The starting design is a 93-residue minibinder that lays two helices against a YdhG-like domain-containing protein.

Target sequence: MDEQIQGVFDQFPKSVKEHLLQVRTLIFSVAEEHQLGSVEETLKWGQPSYMVKTGSTVRLGFDANDPQTYCVYFHCQTTLVETFRELYGDEMEYQGNRAIVFRIDKPLAEPQLRHCLYLALNYHKLKHLPLLGA

Starting binder: GILQAVNRLQGAVEDALDAKNQELKEARKKGRNARRIERQIRQLARYYDRLERIFDRYLRLVREAAGDEAEQERLFRRFLRQLARAFRDYLRQ

Folding the sequences together gives this model.
């Protein structure tokens, strides 16, 4: 992990950091499992940001005004979050057309999140399909 | 802090883009002319992209100026001017 990216993770509250590092692991795992290519890890809007050639950017963060949650952000101009709502409904929590919101005191909805991450990292190949082919 | 304020601005622009995309979908569903809405989305998307570039550059430069409070102050003032110009340019479109 790049030193600048590590520095951003180190500034999250400890429990938020631990959960976001778990999500980071899922991002790399999904990319490897589906052979989506090399994951570009950088900062966008000051947030850890992840993209592969076939996909839309995934960003990780939290709102300091809501320290009991952490977020996985998606590009608001995609159909990603609206598709996630259709597929999973109240199994997850969302914010606008830009985020899945998780609580630090709840187990991570890993199977649902892995599927959402796949759709995001493969978005450009799926964007023409109803519900992104799901 | 400054990161929180910028993230609020980021969210506000993203919400505005989402609202415009919903407006576009409704216009197309009703068979209405959507060209004005499409232009507004492009203008707002360009504004969003410009804000990202301004902020990410500011963060990089401030980090590179660690320990130099005078330079960090100059960078912050420049950052604020760039934000104001970006907003004015957007409104003029």

The target's W45 sits between the helices, surrounded by binder residues V6 and Q10 from helix 1 and Y48, L51, E52 and F55 from helix 2. Along helix 1, E14 forms salt bridges with target R59 and R98, and K25 pairs with target E82. On helix 2, D56 hydrogen-bonds to the target's backbone at W45 and G46, and R63 rests against target Q4.

Every structure and binding effect here is computed rather than measured. Each round mutates the working design, meaning the best one so far, and is judged against it.

## Round 1: Position 66

Problem: What does A66->E do in a binder loop?

Solution: Predicted binding is essentially unchanged. Neither alanine nor glutamate keeps steady contact with the target, so the new charge has no evident partner. The starting design stays.

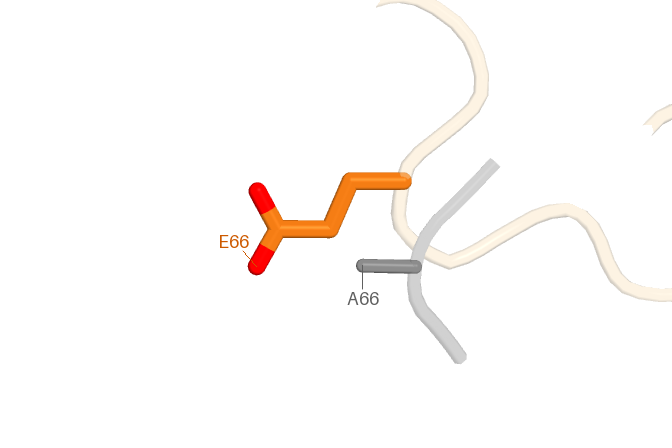
A66->E, with the old side chain gray and the new one orange; target residues, blue in close-ups, are too distant to appear. Dashes in these pictures mark polar contacts in a single prediction; the text goes by what most predictions agree on, which may be fewer bonds.

## Round 2: Position 10

Problem: How does Q10->L fare on helix 1?

Solution: It is predicted to weaken binding sharply. Glutamine lies against target W45, whereas the leucine variant cannot be placed reliably. Leucine might seem a natural neighbor for tryptophan, but with target R59 nearby, this spot may need a polar tip.

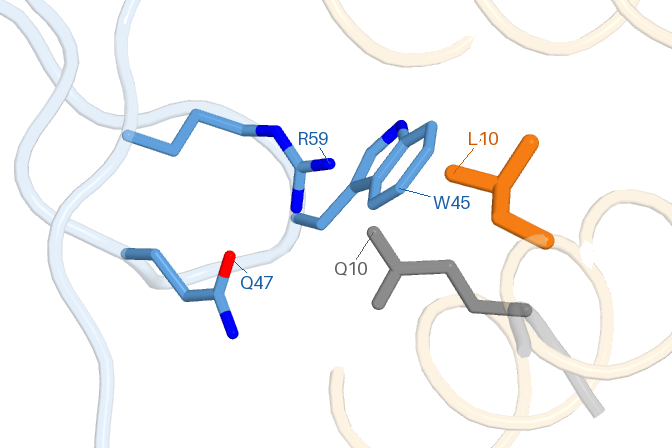
Q10->L beside target W45, Q47 and R59.

## Round 3: Positions 10 and 18

Problem: What happens when helix 1 takes both Q10->R and D18->E?

Solution: The predicted effect is positive, and both mutations enter the working design. R10 keeps the contact with target W45, despite the like charge of target R59. D18 only leaned on target N97, while E18, one carbon longer, also touches target G96, hydrogen-bonds to the N97 backbone and forms a salt bridge with target R98. That reach plausibly helps, though the credit belongs to the pair.

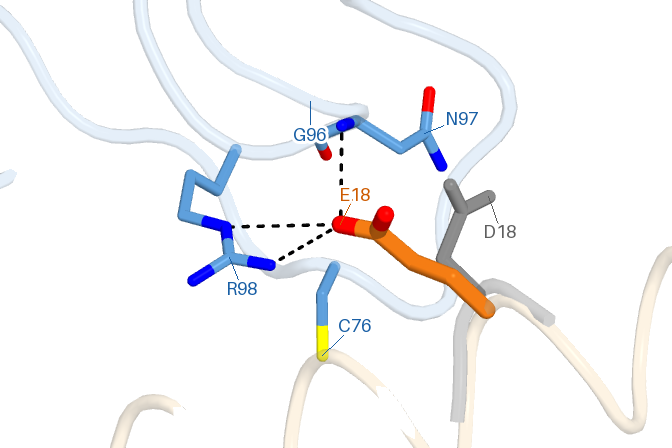
D18->E with target G96, N97 and R98.

## Round 4: Position 14

Problem: What follows from shortening a helix 1 acid with E14->D?

Solution: The mutation is predicted to diminish binding greatly. Glutamate bridges target R59 and R98 and touches target C76, but aspartate retains only R98. Since the charge is the same, length appears to be what matters.

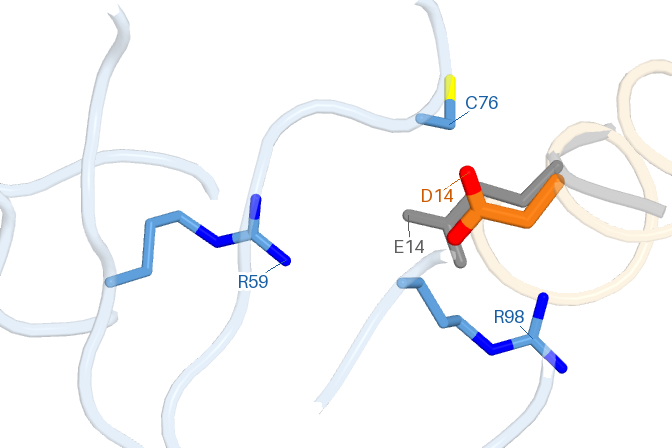
E14->D among target R59, C76 and R98.

## Round 5: Position 48

Problem: How does helix 2 respond to Y48->Q?

Solution: The predicted effect is strongly negative. Tyrosine both presses against target W45 and hydrogen-bonds to it, while glutamine merely grazes target W45, H75 and Q77. Binder E52 picks up a salt bridge with target K44, apparently too little to replace the broad aromatic ring.

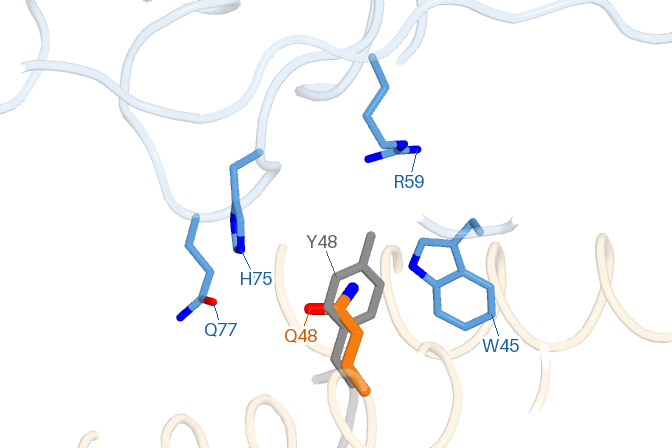
Y48->Q near target W45, H75 and Q77.

## Round 6: Position 55

Problem: What does F55->I, trading a ring for a branched side chain, do on helix 2?

Solution: It is predicted to strengthen binding, and I55 is carried forward. Both residues sit against target W45, so the contacts alone do not explain the gain. The smaller isoleucine may fit the tryptophan more comfortably.

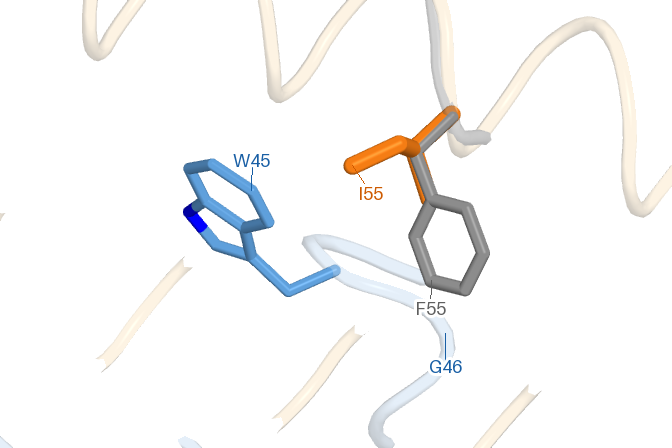
F55->I next to target W45 and G46.

## Round 7: Positions 10 and 18

Problem: How do R10->E and E18->D act together?

Solution: They are predicted to weaken binding substantially. E10 stays against target W45 and replaces a like-charge encounter with salt bridges to target R59 and R98. However, D18 gives up the bonds of E18 and only skims target N97, and binder D15 loses its own bridge to R98. Those losses may outweigh the new pairings.

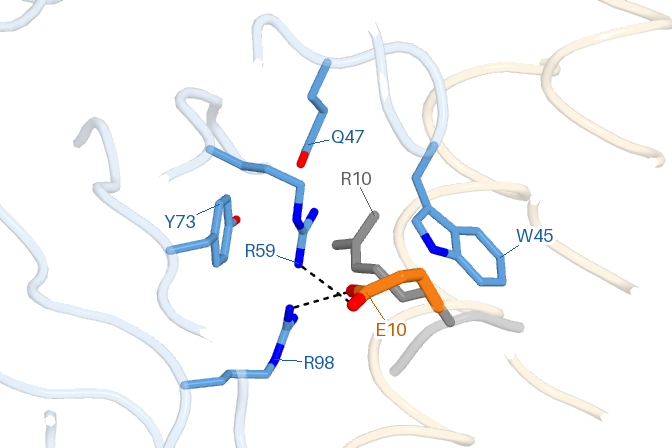
R10->E with target W45, R59 and R98.

## Round 8: Positions 25 and 52

Problem: What comes of K25->R on helix 1 with E52->T on helix 2?

Solution: A large negative effect is predicted. R25 scarcely meets target E82, the lysine's salt-bridge partner. T52 gains a hydrogen bond to target W45 but loses touch with target K44. The binder also shifts, breaking hydrogen bonds from its N21, Y48 and D56 to target Q77, W45 and G46, respectively. Either mutation could be responsible.

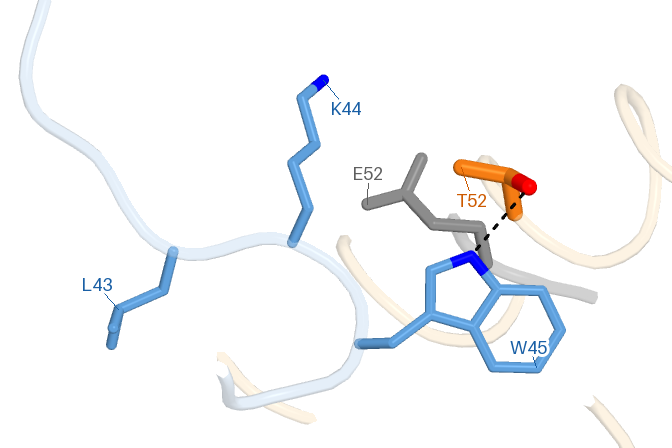
E52->T alongside target L43, K44 and W45.

## Round 9: Positions 17 and 48

Problem: What is the effect of L17->A plus Y48->N?

Solution: The pair is predicted to diminish binding severely. L17 had covered target C76 and Q77, and Y48 had held target W45; the variant has no dependable placement. Shrinking a side chain on each helix probably removes too much contact surface.

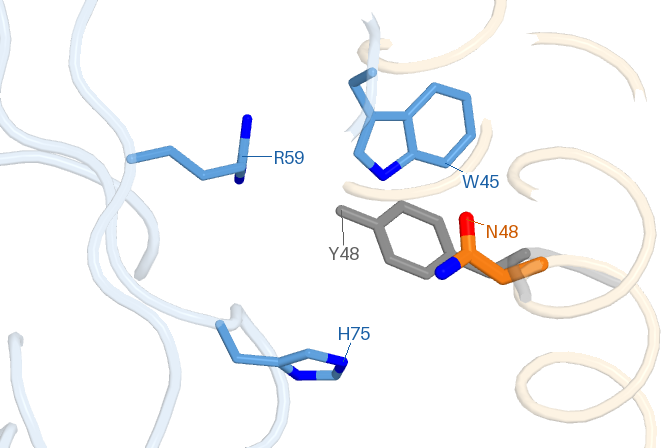
Y48->N, with the variant laid onto the earlier design's pose, near target W45, R59 and H75.

## Round 10: Positions 10 and 15

Problem: How does R10->E fare alongside D15->A?

Solution: The predicted effect is negative. E10 again touches target W45 and pairs with target R59 and R98. Alanine cannot keep the D15 bridge to R98, and binder E18 loses its bridge too. The new acid seems to displace existing partners of that arginine.

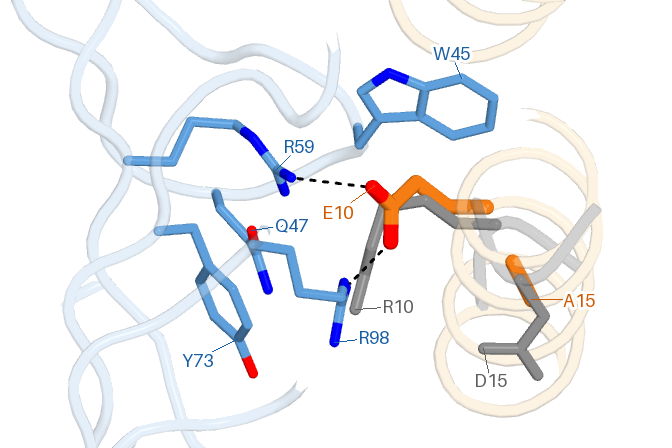
R10->E and D15->A with target W45, R59 and R98.

## Round 11: Position 55

Problem: What happens when I55->D puts an acid on helix 2?

Solution: It is predicted to weaken binding markedly. Aspartate still touches target W45 and adds a hydrogen bond to its backbone, but the binder moves. New contacts form along helix 2, while binder L17, E18 and N21 lose interactions with target C76, R98 and Q77, respectively. Burying a charge beside tryptophan is probably costly, since it must shed surrounding water.

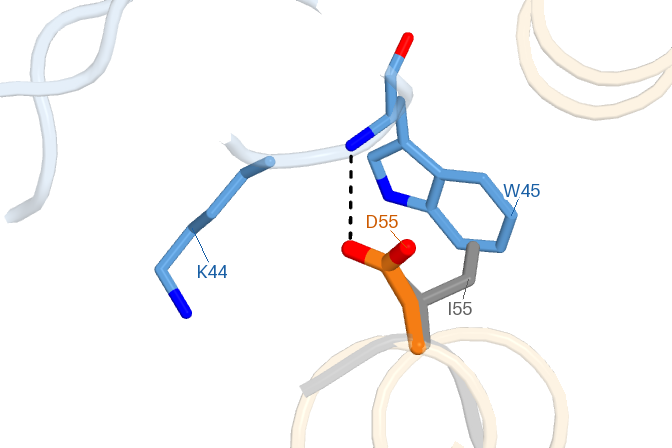
I55->D, with the old binder laid onto the new pose, beside target K44 and W45.

## Round 12: Positions 21 and 51

Problem: What do N21->Y and L51->S do, one on each helix?

Solution: Together they are predicted to diminish binding. Y21 rests on target Q77 without the asparagine's hydrogen bond. S51 still meets target W45, but offers much less nonpolar surface than leucine. Either loss could account for the result.

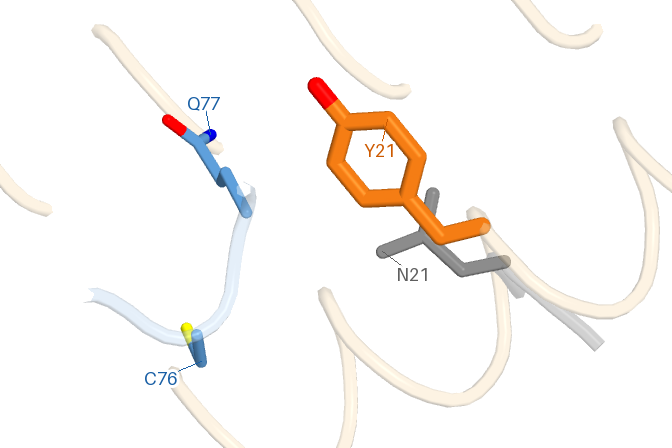
N21->Y by target C76 and Q77.

## Round 13: Positions 10 and 18

Problem: With I55 in place, what follows from reverting R10->Q and E18->D?

Solution: The predicted effect is strongly negative. Q10 keeps contact with target W45 and removes the like charge near target R59. D18 touches target N97 but lacks the backbone hydrogen bond and the bridge to target R98. This agrees with round 3, again without separating the mutations.

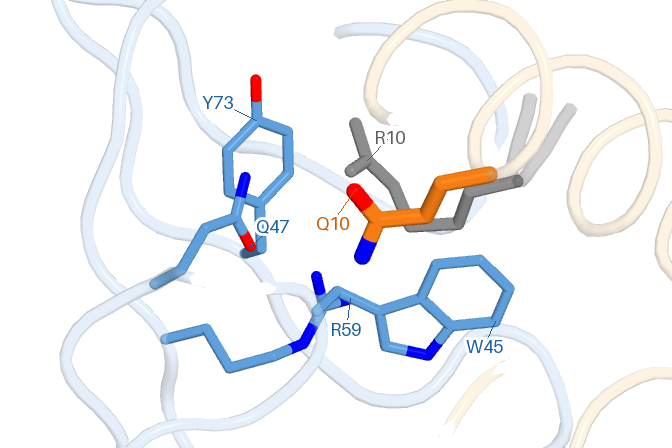
R10->Q near target W45, Q47, R59 and Y73.

## Round 14: Positions 48 and 56

Problem: How does helix 2 take the larger side chains of Y48->W and D56->E?

Solution: They are predicted to weaken binding greatly. W48 lies against target W45 without the tyrosine's hydrogen bond. E56 abandons the target backbone at W45 and G46 and only brushes target L43 and K44. Both swaps look conservative, but hydrogen bonds demand precise geometry, which may explain the drop.

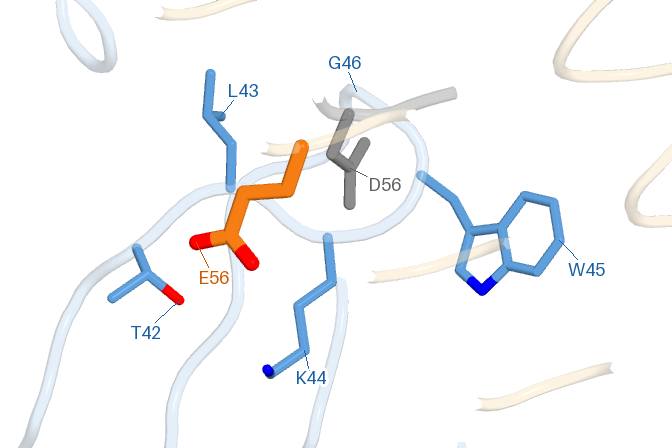
D56->E along target residues T42 to G46.

## Round 15: Positions 17 and 63

Problem: What results from L17->H with R63->F?

Solution: A negative effect is predicted. H17 keeps the leucine's neighbors, target C76 and Q77, but binder N21 loses its hydrogen bond to Q77. F63 touches target E3 as well as Q4, and binder L59 and R60 gain bonds to target Q4 and D2, respectively. The more polar histidine may cost more than these additions return.

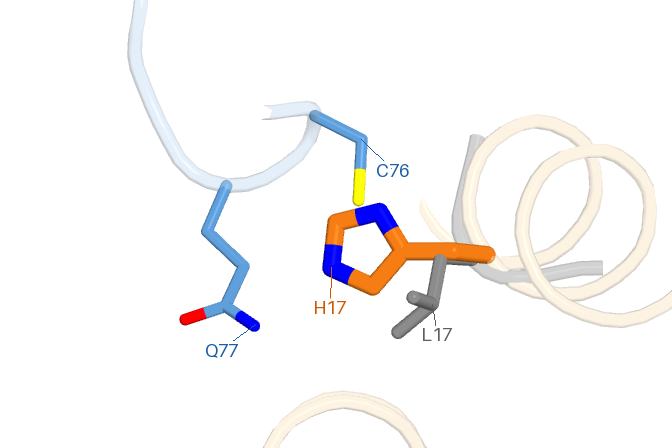
L17->H against target C76 and Q77.

## Round 16: Positions 52 and 63

Problem: What results from E52->M with R63->F?

Solution: This pair is predicted to boost binding, and both join the working design. M52 keeps the glutamate's contacts with target K44 and W45, and its flexible, nonpolar chain may suit them better. F63 again spans target E3 and Q4. Nearby, binder L59 makes a backbone hydrogen bond with Q4, while binder R60 hydrogen-bonds to Q4 and forms a salt bridge with target D2. The contrast with round 15 casts suspicion on H17, though neither M52 nor F63 is tested alone.

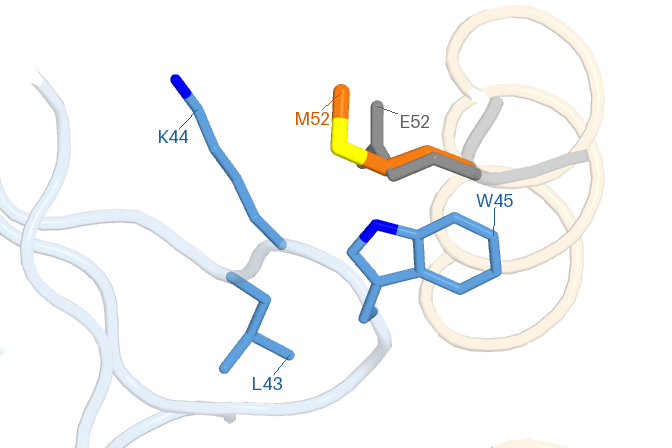
E52->M beside target L43, K44 and W45.

## Round 17: Positions 10 and 48

Problem: What do the methionines of R10->M and Y48->M bring?

Solution: They are predicted to diminish binding sharply. Both original residues contact target W45, Y48 with a hydrogen bond, and no trustworthy arrangement emerges without them. Nonpolar bulk alone seems insufficient on this side of the tryptophan.

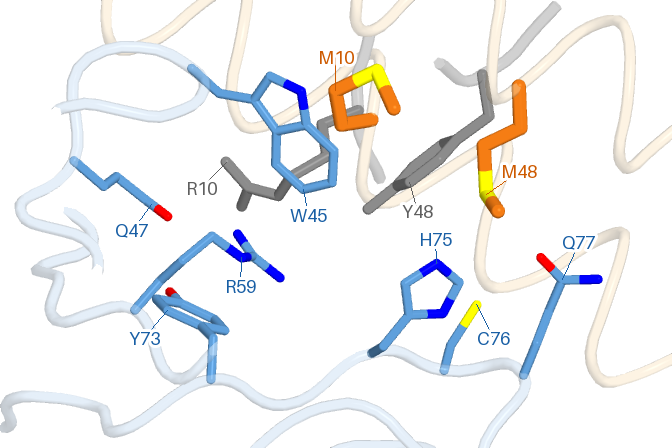
R10->M and Y48->M around target W45, R59 and H75.

## Round 18: Positions 10 and 18

Problem: How does R10->L combine with E18->H?

Solution: The predicted effect is large and negative. The variant cannot be confidently positioned, so its contacts are unknown. Leucine replaces the arginine beside target W45, echoing round 2, and histidine lacks the negative charge that paired E18 with target R98. Both may contribute.

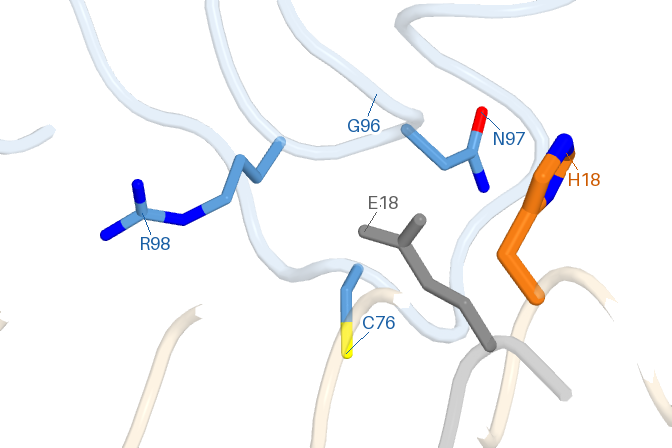
E18->H with target G96, N97 and R98.

## What the target wants

The best design carries Q10->R, D18->E, E52->M, F55->I and R63->F, and is predicted to bind far better than the start.

Final binder: GILQAVNRLRGAVEDALEAKNQELKEARKKGRNARRIERQIRQLARYYDRLMRIIDRYLRLVFEAAGDEAEQERLFRRFLRQLARAFRDYLRQ

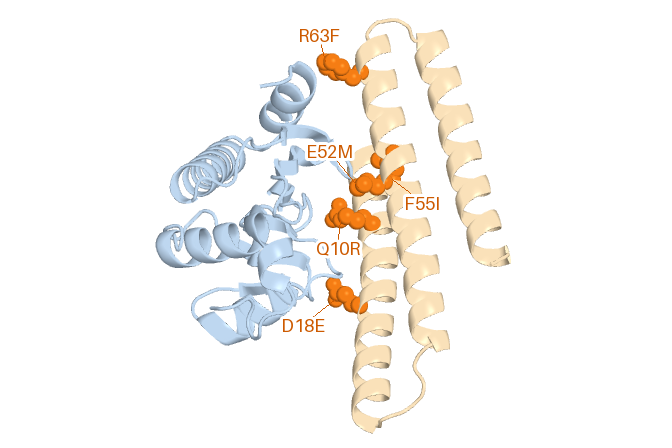
The whole final complex, with the target pale blue, the binder pale orange and side chains that differ from the start as orange spheres.

The predictions favor a snug, mostly nonpolar pocket for target W45, built from binder V6, L51, M52 and I55. Tyrosine is preferred at binder position 48, where it supplies both a ring and a hydrogen bond, and the short D56 holds the adjoining target backbone. At binder position 10, arginine does best in combination with E18.

Along helix 1, they favor acids that reach the target's arginines: glutamate at 14 for R59 and R98, supported by D15 and E18 around R98. Binder L17 covers target C76 and Q77, and binder K25 pairs with target E82. Toward the end of helix 2, L59, R60 and F63 engage target D2 through Q4.

The clearest things to avoid in the binder, each tested alone, are leucine at 10, a shorter acid at 14, glutamine at 48 and aspartate at 55. Paired mutations also argue, less firmly, against glutamate at 10, aspartate at 18, and small or polar residues at 17 and 51. Overall, the predictions favor adding contacts only while the W45 pocket and the acidic network stay intact.